Tuning a nanobody against a DUF2007 domain-containing protein

Target, a DUF2007 domain-containing protein from Clostridia: MNGMALLAVVYPPEDSIIEGVLQTAGIKVLKLRESIAPVEGIAIGPLAEIKIYVPEDQLQTARDILSWAQQ

Starting nanobody: QVQLVESGGGSVQAGGSLRLSCAASGSTSYVFLVGWFRQAPGKEREGVAALNRLTGRTYYADSVKGRFTVSLDNAKNTVYLQMNSLKPEDTALYYCAASEEITTAVFRPEVYDYWGQGTQVTVSA

A model of the two together, with the target as the first chain:
């Protein structure tokens, strides 16, 4: 997580939409989510929100790009 | 920074309709989420409807699905809540809210940075 800043906390498909817009602009995107880890006979861990990170020096640029994409 | 002013509230009989408006002014470019909340006397504020400006996705509380519609007019910086088939339990002070967070936690009031002063909706039997 060093050098990365939190941009968004979303559920699919918003994560893929954001990632696509930012990747087109050449911004590195890191997505973190909890996985479902089934235990034999018991299902554990519901799907959690996806945290989207970008380089911290590009956080404002990423927000600018997304603000433009709302048009 | 962002100012929100609600209008369109009033009194109607059950089964009636109202359209609430929320005019936004100021620096709205980084508002990614808009929502409607309501609060009846003696109750906690609850989320009613929300709209994600990036994706256009709308969200509704179960109690209003099929009756309420949230929409946005970007050119006018105005958010609408069309309320049809109104019931007495819809009686509340309705608030418009806006967030600069990019989040799907749309009914958590703490994610909203800006709030209007509210408009009263009263539905009589």
């Amino acid at each position: 997580m060093n050098g990365m800043a939190l941009l968004a906390v979303v559920y699919p498909p918003e994560d893929s939409i954001i990632e696509g817009v930012l990747q087109t602009a050449g911004i590195k995107v890191l997505k973190l989510r909890e996985s479902i880890a089934p235990v034999e006979g018991i299902a554990i861990g519901p799907l959690a929100e996806i945290k989207i990170y970008v380089p911290e020096d590009q956080l404002q640029t990423a927000r600018d790009i997304l603000s433009w994409a709302q048009q | 920074q962002v100012q929100l002013v609600e209008s369109g509230g009033g009194s109607v009989q059950a089964g009636g309709s109202l359209r609430l408006s929320c005019a936004a002014s100021g620096s709205t470019s980084y508002v990614f989420l808009v929502g409607w909340f309501r609060q009846a006397p003696g109750k906690e504020r609850e989320g009613v409807a929300a709209l994600n400006r990036l994706t256009g996705r709308t969200y509704y509380a179960d109690s209003v699905k099929g009756r309420f519609t949230v929409s946005l007019d970007n050119a006018k910086n105005t958010v609408y809540l069309q309320m049809n088939s109104l019931k007495p339990e819809d009686t509340a002070l309705y608030y418009c809210a806006a967030s600069e967070e990019i989040t799907t936690a749309v009914f958590r009031p703490e994610v909203y940075d800006y709030w209007g002063q509210g408009t009263q909706v009263t539905v009589s039997a």

The target site includes a strand from Leu7 to Val10, the neighbouring Tyr11, a helix bearing Glu14, Ile17 and Ile18, and a helical stretch from Gln60 to Gln70. The nanobody's CDR3 loop pairs with the strand, CDR1 lies along the later helix, and CDR2 reaches both helices. Numbering is sequential along each chain.

All structures and outcomes here are computed predictions, and none comes from an assay. Each variant is made from, and compared with, the best design so far, called the template. Mutated residues always belong to the nanobody.

Q: Tyr30 hydrogen-bonds to target Gln60 and Asp64, and Arg53 rests against target Gln70. What happens with tryptophan in place of Tyr30 and glutamine in place of Arg53?

A: A large loss is predicted. No reliable binding arrangement emerges, so contacts cannot explain it.

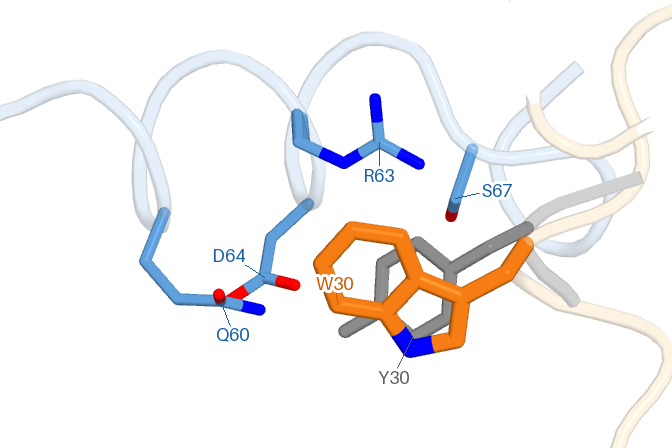
Tryptophan (orange) in place of Tyr30 (gray), with target Gln60, Arg63, Asp64 and Ser67 in blue. Throughout, dashed lines are the polar contacts of just the one model drawn; the description keeps to bonds found in a majority of the models.

Q: Leu54 touches target Ile18, Leu66 and Ala69. What about aspartate in its place, with arginine in place of Tyr30?

A: This too is a large predicted loss, with the nanobody's placement uncertain. Putting a charge against a hydrophobic patch may contribute.

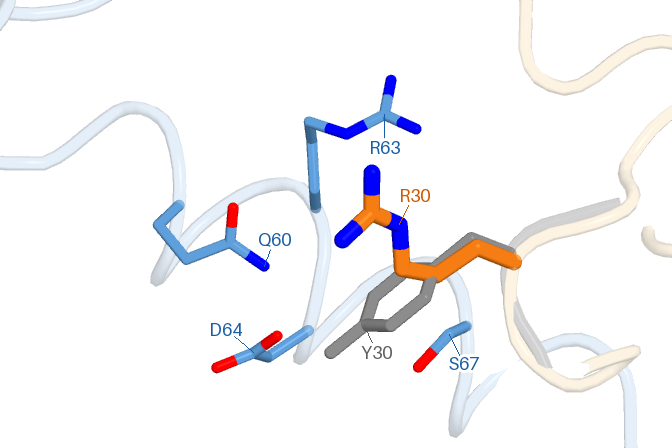
Arginine in place of Tyr30, overlaid on the template's pose near target Gln60, Arg63, Asp64 and Ser67.

Q: Ser29 and Arg53 contact target Gln70, while Ile102 and Thr104 pair with target Val9's backbone. What follows from proline in place of Ser29, serine in place of Arg53, glutamine in place of Ile102 and methionine in place of Thr104?

A: Together they bring a large predicted loss. Without a dependable structure, no single mutation can be blamed.

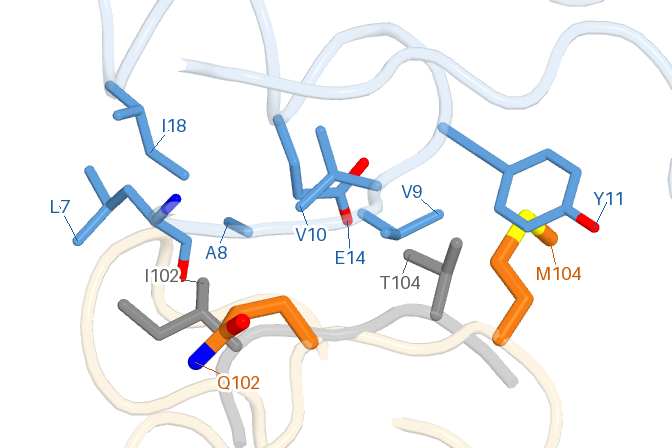
Glutamine in place of Ile102 and methionine in place of Thr104, along target Leu7 to Tyr11.

Q: Phe32 lies against target Leu66, Ser67 and Gln70. How does histidine in its place fare, with tyrosine in place of Arg53?

A: The predicted loss is large, and the complex is poorly defined. The more polar histidine may cover the helix less well.

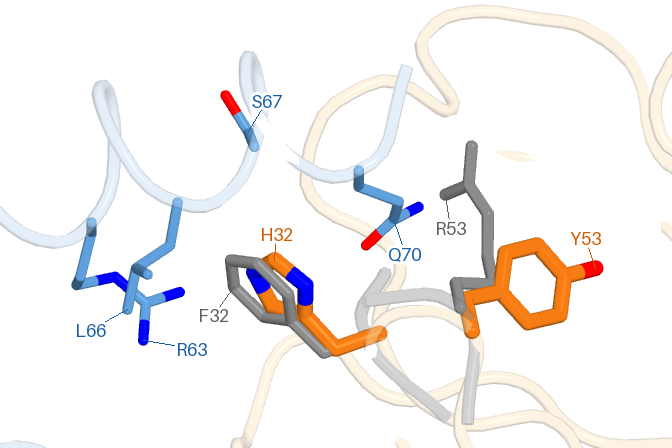
Histidine in place of Phe32 and tyrosine in place of Arg53, near target Leu66, Ser67 and Gln70.

Q: Glu100 hydrogen-bonds to target Arg63, and Ala105 grazes target Glu49. What comes of leucine in place of Glu100, serine in place of Thr104 and glycine in place of both Ser29 and Ala105?

A: A large predicted loss follows, with no trustworthy placement. Two new glycines may make the loops too flexible.

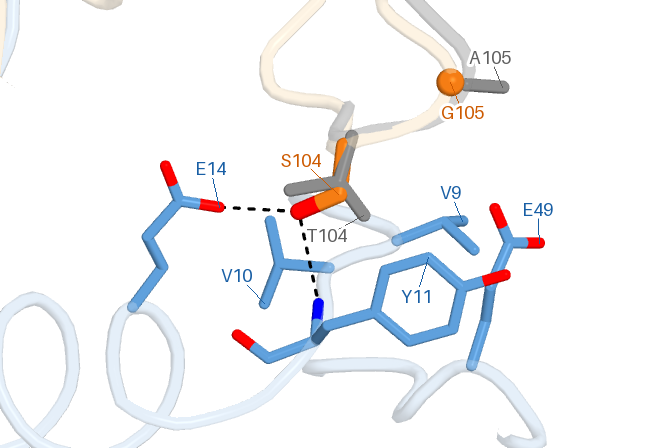
Serine in place of Thr104 and glycine in place of Ala105, near target Val9, Tyr11, Glu14 and Glu49.

Q: Ser29's backbone bonds to target Gln70, and Arg57 forms a salt bridge with target Glu14. What about alanine in place of Ser29 and isoleucine in place of Arg57?

A: The result is a predicted loss. Ile57 touches target Pro13 and Glu14, Ala29 bonds to target Trp68's backbone, and nanobody Phe32 and Arg53 leave target Gln70. That shift or the missing salt bridge could be responsible.

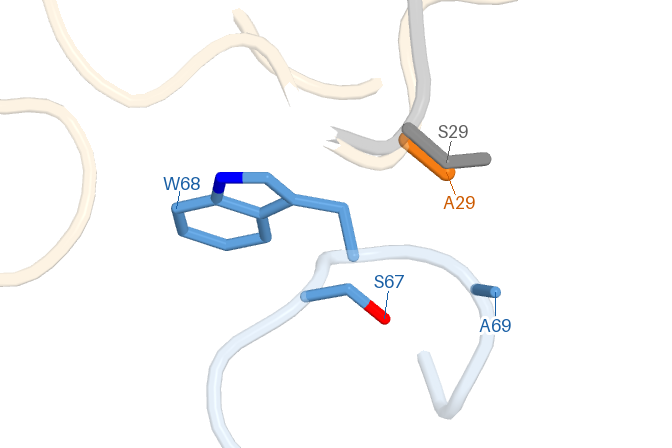
Alanine in place of Ser29, beside target Ser67, Trp68 and Ala69.

Q: Ile102 nestles against target Leu7 and Ala8. What does tyrosine in its place do, with leucine in place of the salt-bridging Arg57?

A: It produces a large predicted loss and no credible complex. The ring may be too bulky beside the strand, though its effect is not isolated.

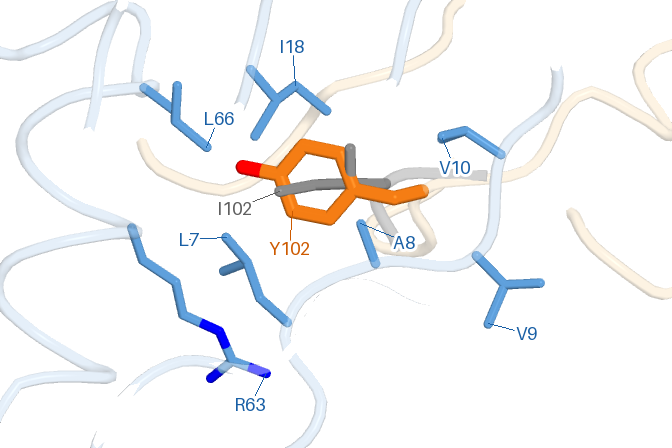
Tyrosine in place of Ile102, among target Leu7, Ala8, Ile18 and Leu66.

Q: Tyr59 and Thr104 contact target Glu14, while Tyr30 and Arg53 meet the later helix. What about leucine in place of Tyr30, lysine in place of Arg53, serine in place of Tyr59 and isoleucine in place of Thr104?

A: Predicted binding is essentially unchanged, and the template stays. Leu30 and Ser59 lose the tyrosines' hydrogen bonds. Ile104 keeps the backbone pairing and touches target Val9 to Tyr11 and Glu49, while nanobody Thr55 gains a bond to target Glu14. These changes may offset one another.

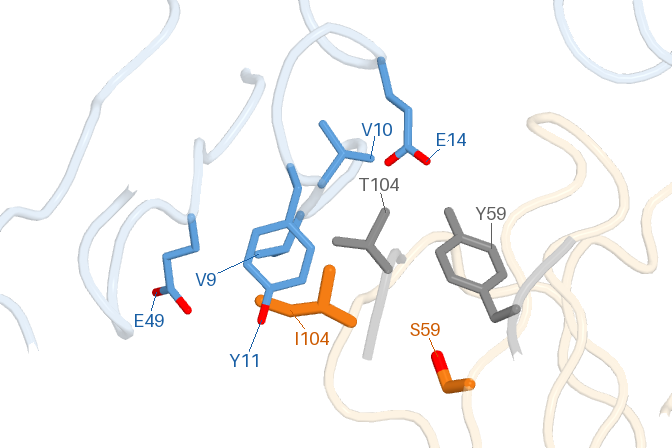
Isoleucine in place of Thr104 and serine in place of Tyr59, near target Val9, Tyr11, Glu14 and Glu49.

Q: Thr103 hydrogen-bonds to target Val9's backbone, and Tyr30, Arg53 and Glu100 contact the later helix. What happens with phenylalanine in place of Tyr30, leucine in place of Arg53, alanine in place of Glu100 and valine in place of Thr103?

A: The variant suffers a large predicted loss. Its structure is uncertain, but removing four polar groups at once may cost too much.

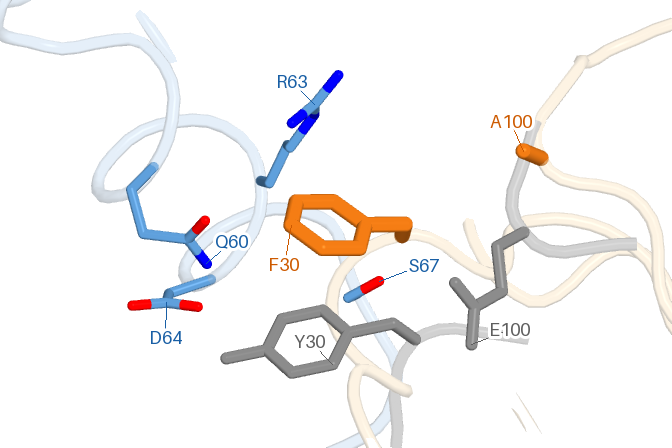
Phenylalanine in place of Tyr30 and alanine in place of Glu100, near target Gln60, Arg63 and Asp64.

Q: Arg57 pairs with target Glu14, and Ile102 touches target Leu7 and Ala8. How do lysine in place of Arg57 and leucine in place of Ile102 fare?

A: They give a predicted gain, and both enter the template. Lys57 touches target Glu14 without a salt bridge, and Leu102 keeps the strand pairing. Nanobody Thr55, Asn74 and Glu100 gain polar links to target Glu14, Gln70 and Arg63 respectively, while nanobody Tyr30 and Tyr59 each lose one. The whole interface may be seated better.

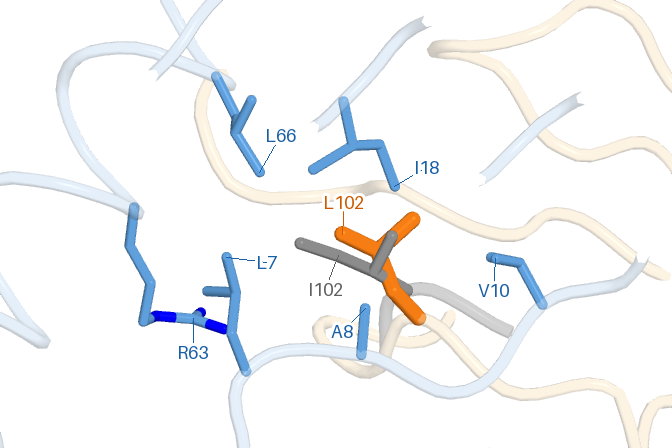
Leucine in place of Ile102, among target Leu7, Ala8, Ile18 and Leu66.

Q: Asn52 scarcely reaches target Glu14, and Thr104 now touches target Val9 to Tyr11 and Glu49. What about arginine in place of Asn52 and serine in place of Thr104?

A: The prediction is a large loss. Arg52 forms a salt bridge with target Glu14 and Ser104 pairs with the strand, but CDR1 trades target Gln70 for Trp68. That displacement may outweigh the new bridge.

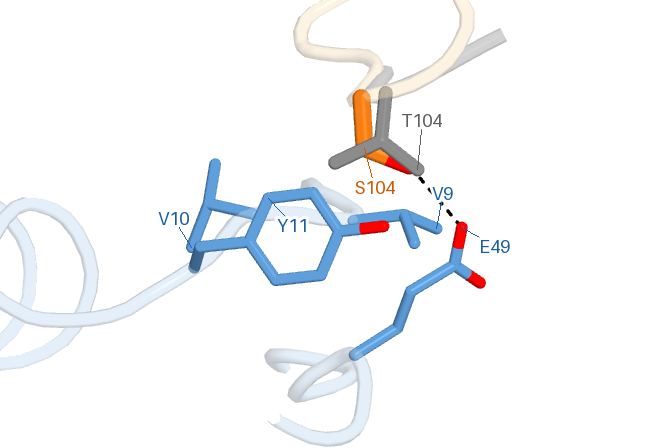
Serine in place of Thr104, beside target Val9, Val10, Tyr11 and Glu49.

Q: Val31's backbone bonds to target Gln70. What if isoleucine in place of Val31 accompanies arginine in place of Asn52?

A: Again the predicted loss is large. The salt bridge forms, but Ile31 only brushes target Trp68, and nanobody Ser29, Phe32 and Arg53 lose target Gln70. The shared Arg52 seems to unsettle this template.

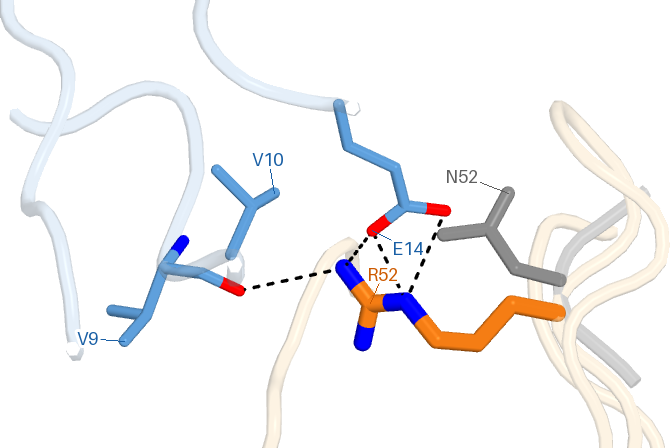
Arginine in place of Asn52, near target Val9, Val10 and Glu14.

Q: Lys57 leans on target Glu14, and Thr104 on the strand. What comes of isoleucine in place of Lys57 and serine in place of Thr104?

A: A predicted gain makes this the new template. Ile57 covers target Pro13 and Glu14, and Ser104 bonds to target Val9, Tyr11 and Glu14. Nanobody Asn52 and Tyr59 also gain hydrogen bonds to that glutamate. This network plausibly outweighs the salt bridge lost from nanobody Glu100.

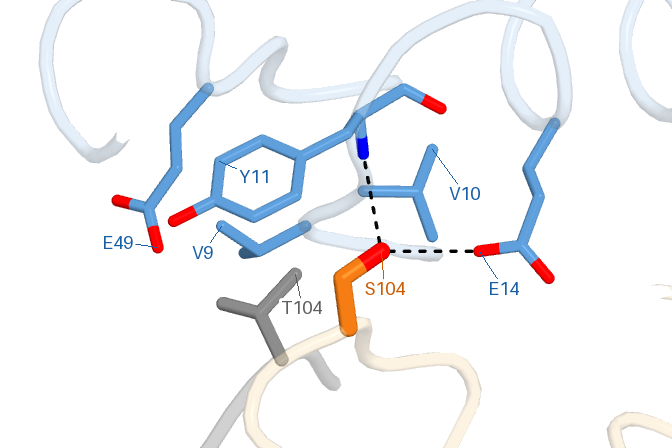
Serine in place of Thr104, with target Val9, Tyr11, Glu14 and Glu49.

Q: Thr55 touches target Glu14 and Ile17, Ile57 covers target Pro13, and Leu102 and Ser104 hold the strand. What about serine in place of Thr55, arginine in place of Ile57, isoleucine in place of Leu102 and threonine in place of Ser104?

A: This is a large predicted loss. Arg57 regains its salt bridge, but Ser55 misses target Ile17 and nanobody Asn52 leaves target Glu14. Three mutations undo the earlier gains, so Ser55 need not be the cause.

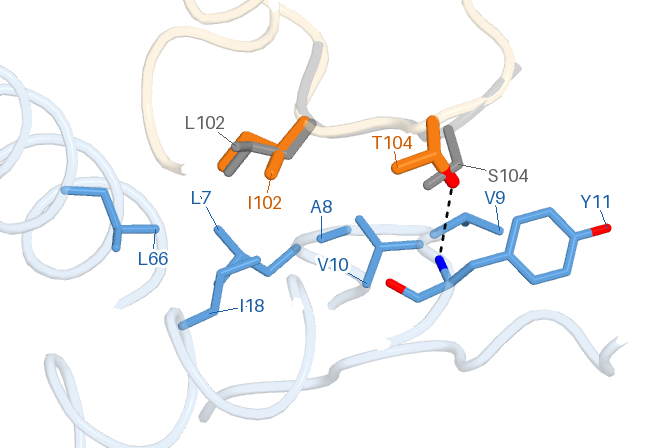
Isoleucine in place of Leu102 and threonine in place of Ser104, along target Leu7 to Tyr11.

Q: Tyr30, Phe32 and Leu54 line the later helix, and Tyr59 bonds to target Glu14. What happens with phenylalanine in place of Tyr30, tyrosine in place of Phe32, arginine in place of Leu54 and lysine in place of Tyr59?

A: A large loss is predicted, with no convincing arrangement. As with aspartate, a charge at position 54 may suit the hydrophobic patch poorly.

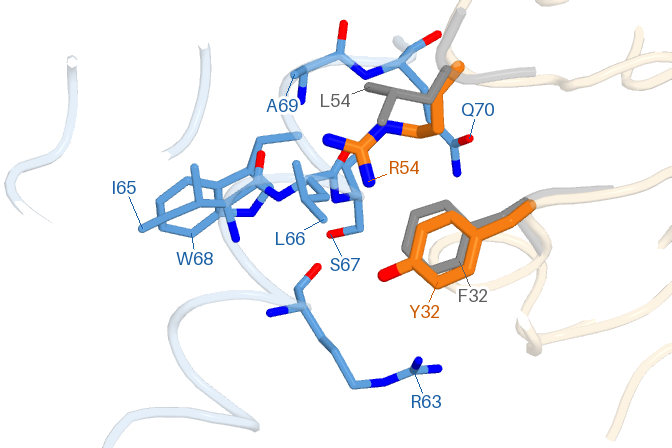
Arginine in place of Leu54 and tyrosine in place of Phe32, overlaid on the template's pose near target Leu66, Ala69 and Gln70.

Q: Tyr30, Arg53, Tyr59 and Leu102 contact target Asp64, Gln70, Glu14 and Ala8 respectively. What about aspartate in place of Tyr30, tryptophan in place of Arg53, arginine in place of Tyr59 and phenylalanine in place of Leu102?

A: They cause a large predicted loss and leave the complex unresolved. Asp30 may repel target Asp64, and Phe102 may crowd the strand.

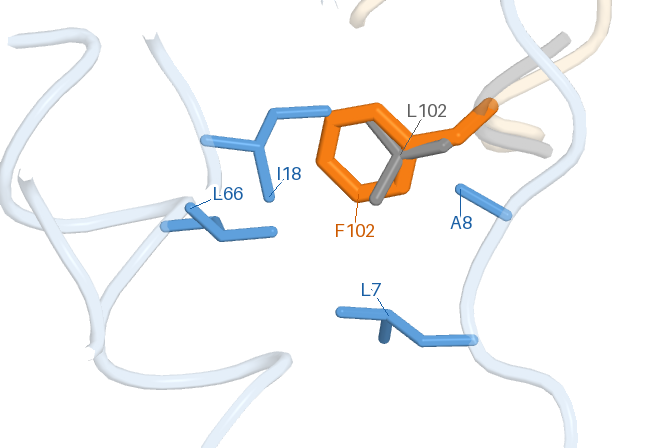
Phenylalanine in place of Leu102, among target Leu7, Ala8, Ile18 and Leu66.

Q: Val31 bonds to target Gln70 and Asn52 to target Glu14, while Leu33 and Val34 make no lasting target contact. What follows from isoleucine in place of both Val31 and Leu33, methionine in place of Val34 and arginine in place of Asn52?

A: The outcome is a predicted gain, and all four join the template. Arg52 forms its salt bridge with target Glu14, and this time Ile31 keeps the backbone bond to target Gln70. Ile33 and Met34 stay off the target. They may help accommodate the arginine, or the earlier removal of the positive Lys57 may do so; no variant separates these explanations.

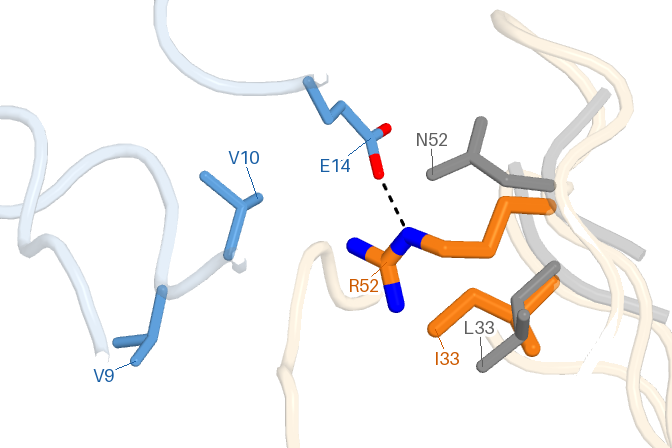
Arginine in place of Asn52 and isoleucine in place of Leu33, with target Val9, Val10 and Glu14.

Q: Arg52 pairs with target Glu14, and Thr55 touches target Glu14 and Ile17. How do isoleucine in place of Arg52 and aspartate in place of Thr55 fare?

A: They bring a predicted loss. Ile52 hardly reaches target Glu14, and Asp55 sets a negative charge beside it, probably exchanging attraction for repulsion.

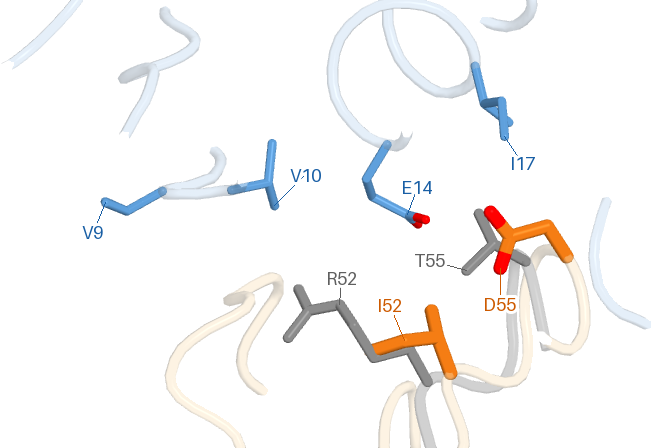
Aspartate in place of Thr55 and isoleucine in place of Arg52, near target Glu14 and Ile17.

The best design overall: QVQLVESGGGSVQAGGSLRLSCAASGSTSYIFIMGWFRQAPGKEREGVAALRRLTGITYYADSVKGRFTVSLDNAKNTVYLQMNSLKPEDTALYYCAASEELTSAVFRPEVYDYWGQGTQVTVSA

It carries Ile31, Ile33, Met34, Arg52, Ile57, Leu102 and Ser104, and shows a large predicted gain over the start, with a confidently modelled interface.

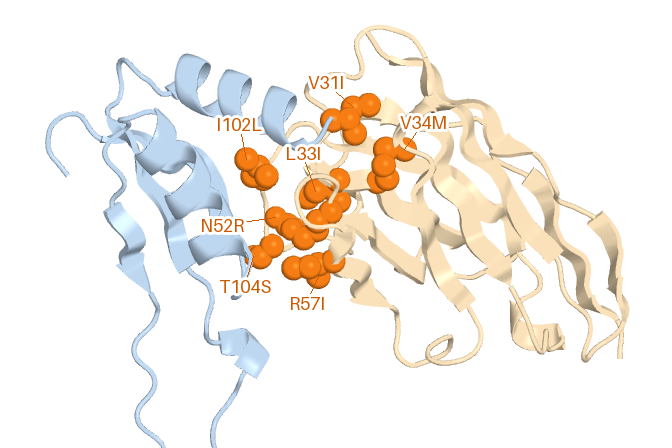
The final complex, with the target pale blue, the nanobody pale orange and side chains that differ from the start as orange spheres.

The predictions favor a binder that holds three parts of this target together. Along the strand, nanobody positions 102 and 104 pair with target Val9's backbone. Leucine is favored at 102, where every variant with an aromatic or polar residue loses. A small hydroxyl-bearing serine suits 104, depending on the accompanying mutations.

Around target Glu14, the predictions favor hydrogen-bond donors and a well-placed positive charge: nanobody Arg52, supported by Thr55, in a design that also has Ile33, Met34 and Ile57. A nearby acidic side chain is best avoided.

Along the later helix, they favor keeping nanobody Tyr30 against target Asp64, with aromatic Phe32 and an uncharged, hydrophobic Leu54 providing the packing. CDR1 should also keep its backbone bonds to target Gln70, since every variant that shifts toward target Trp68 shows a predicted loss, even when it adds a salt bridge.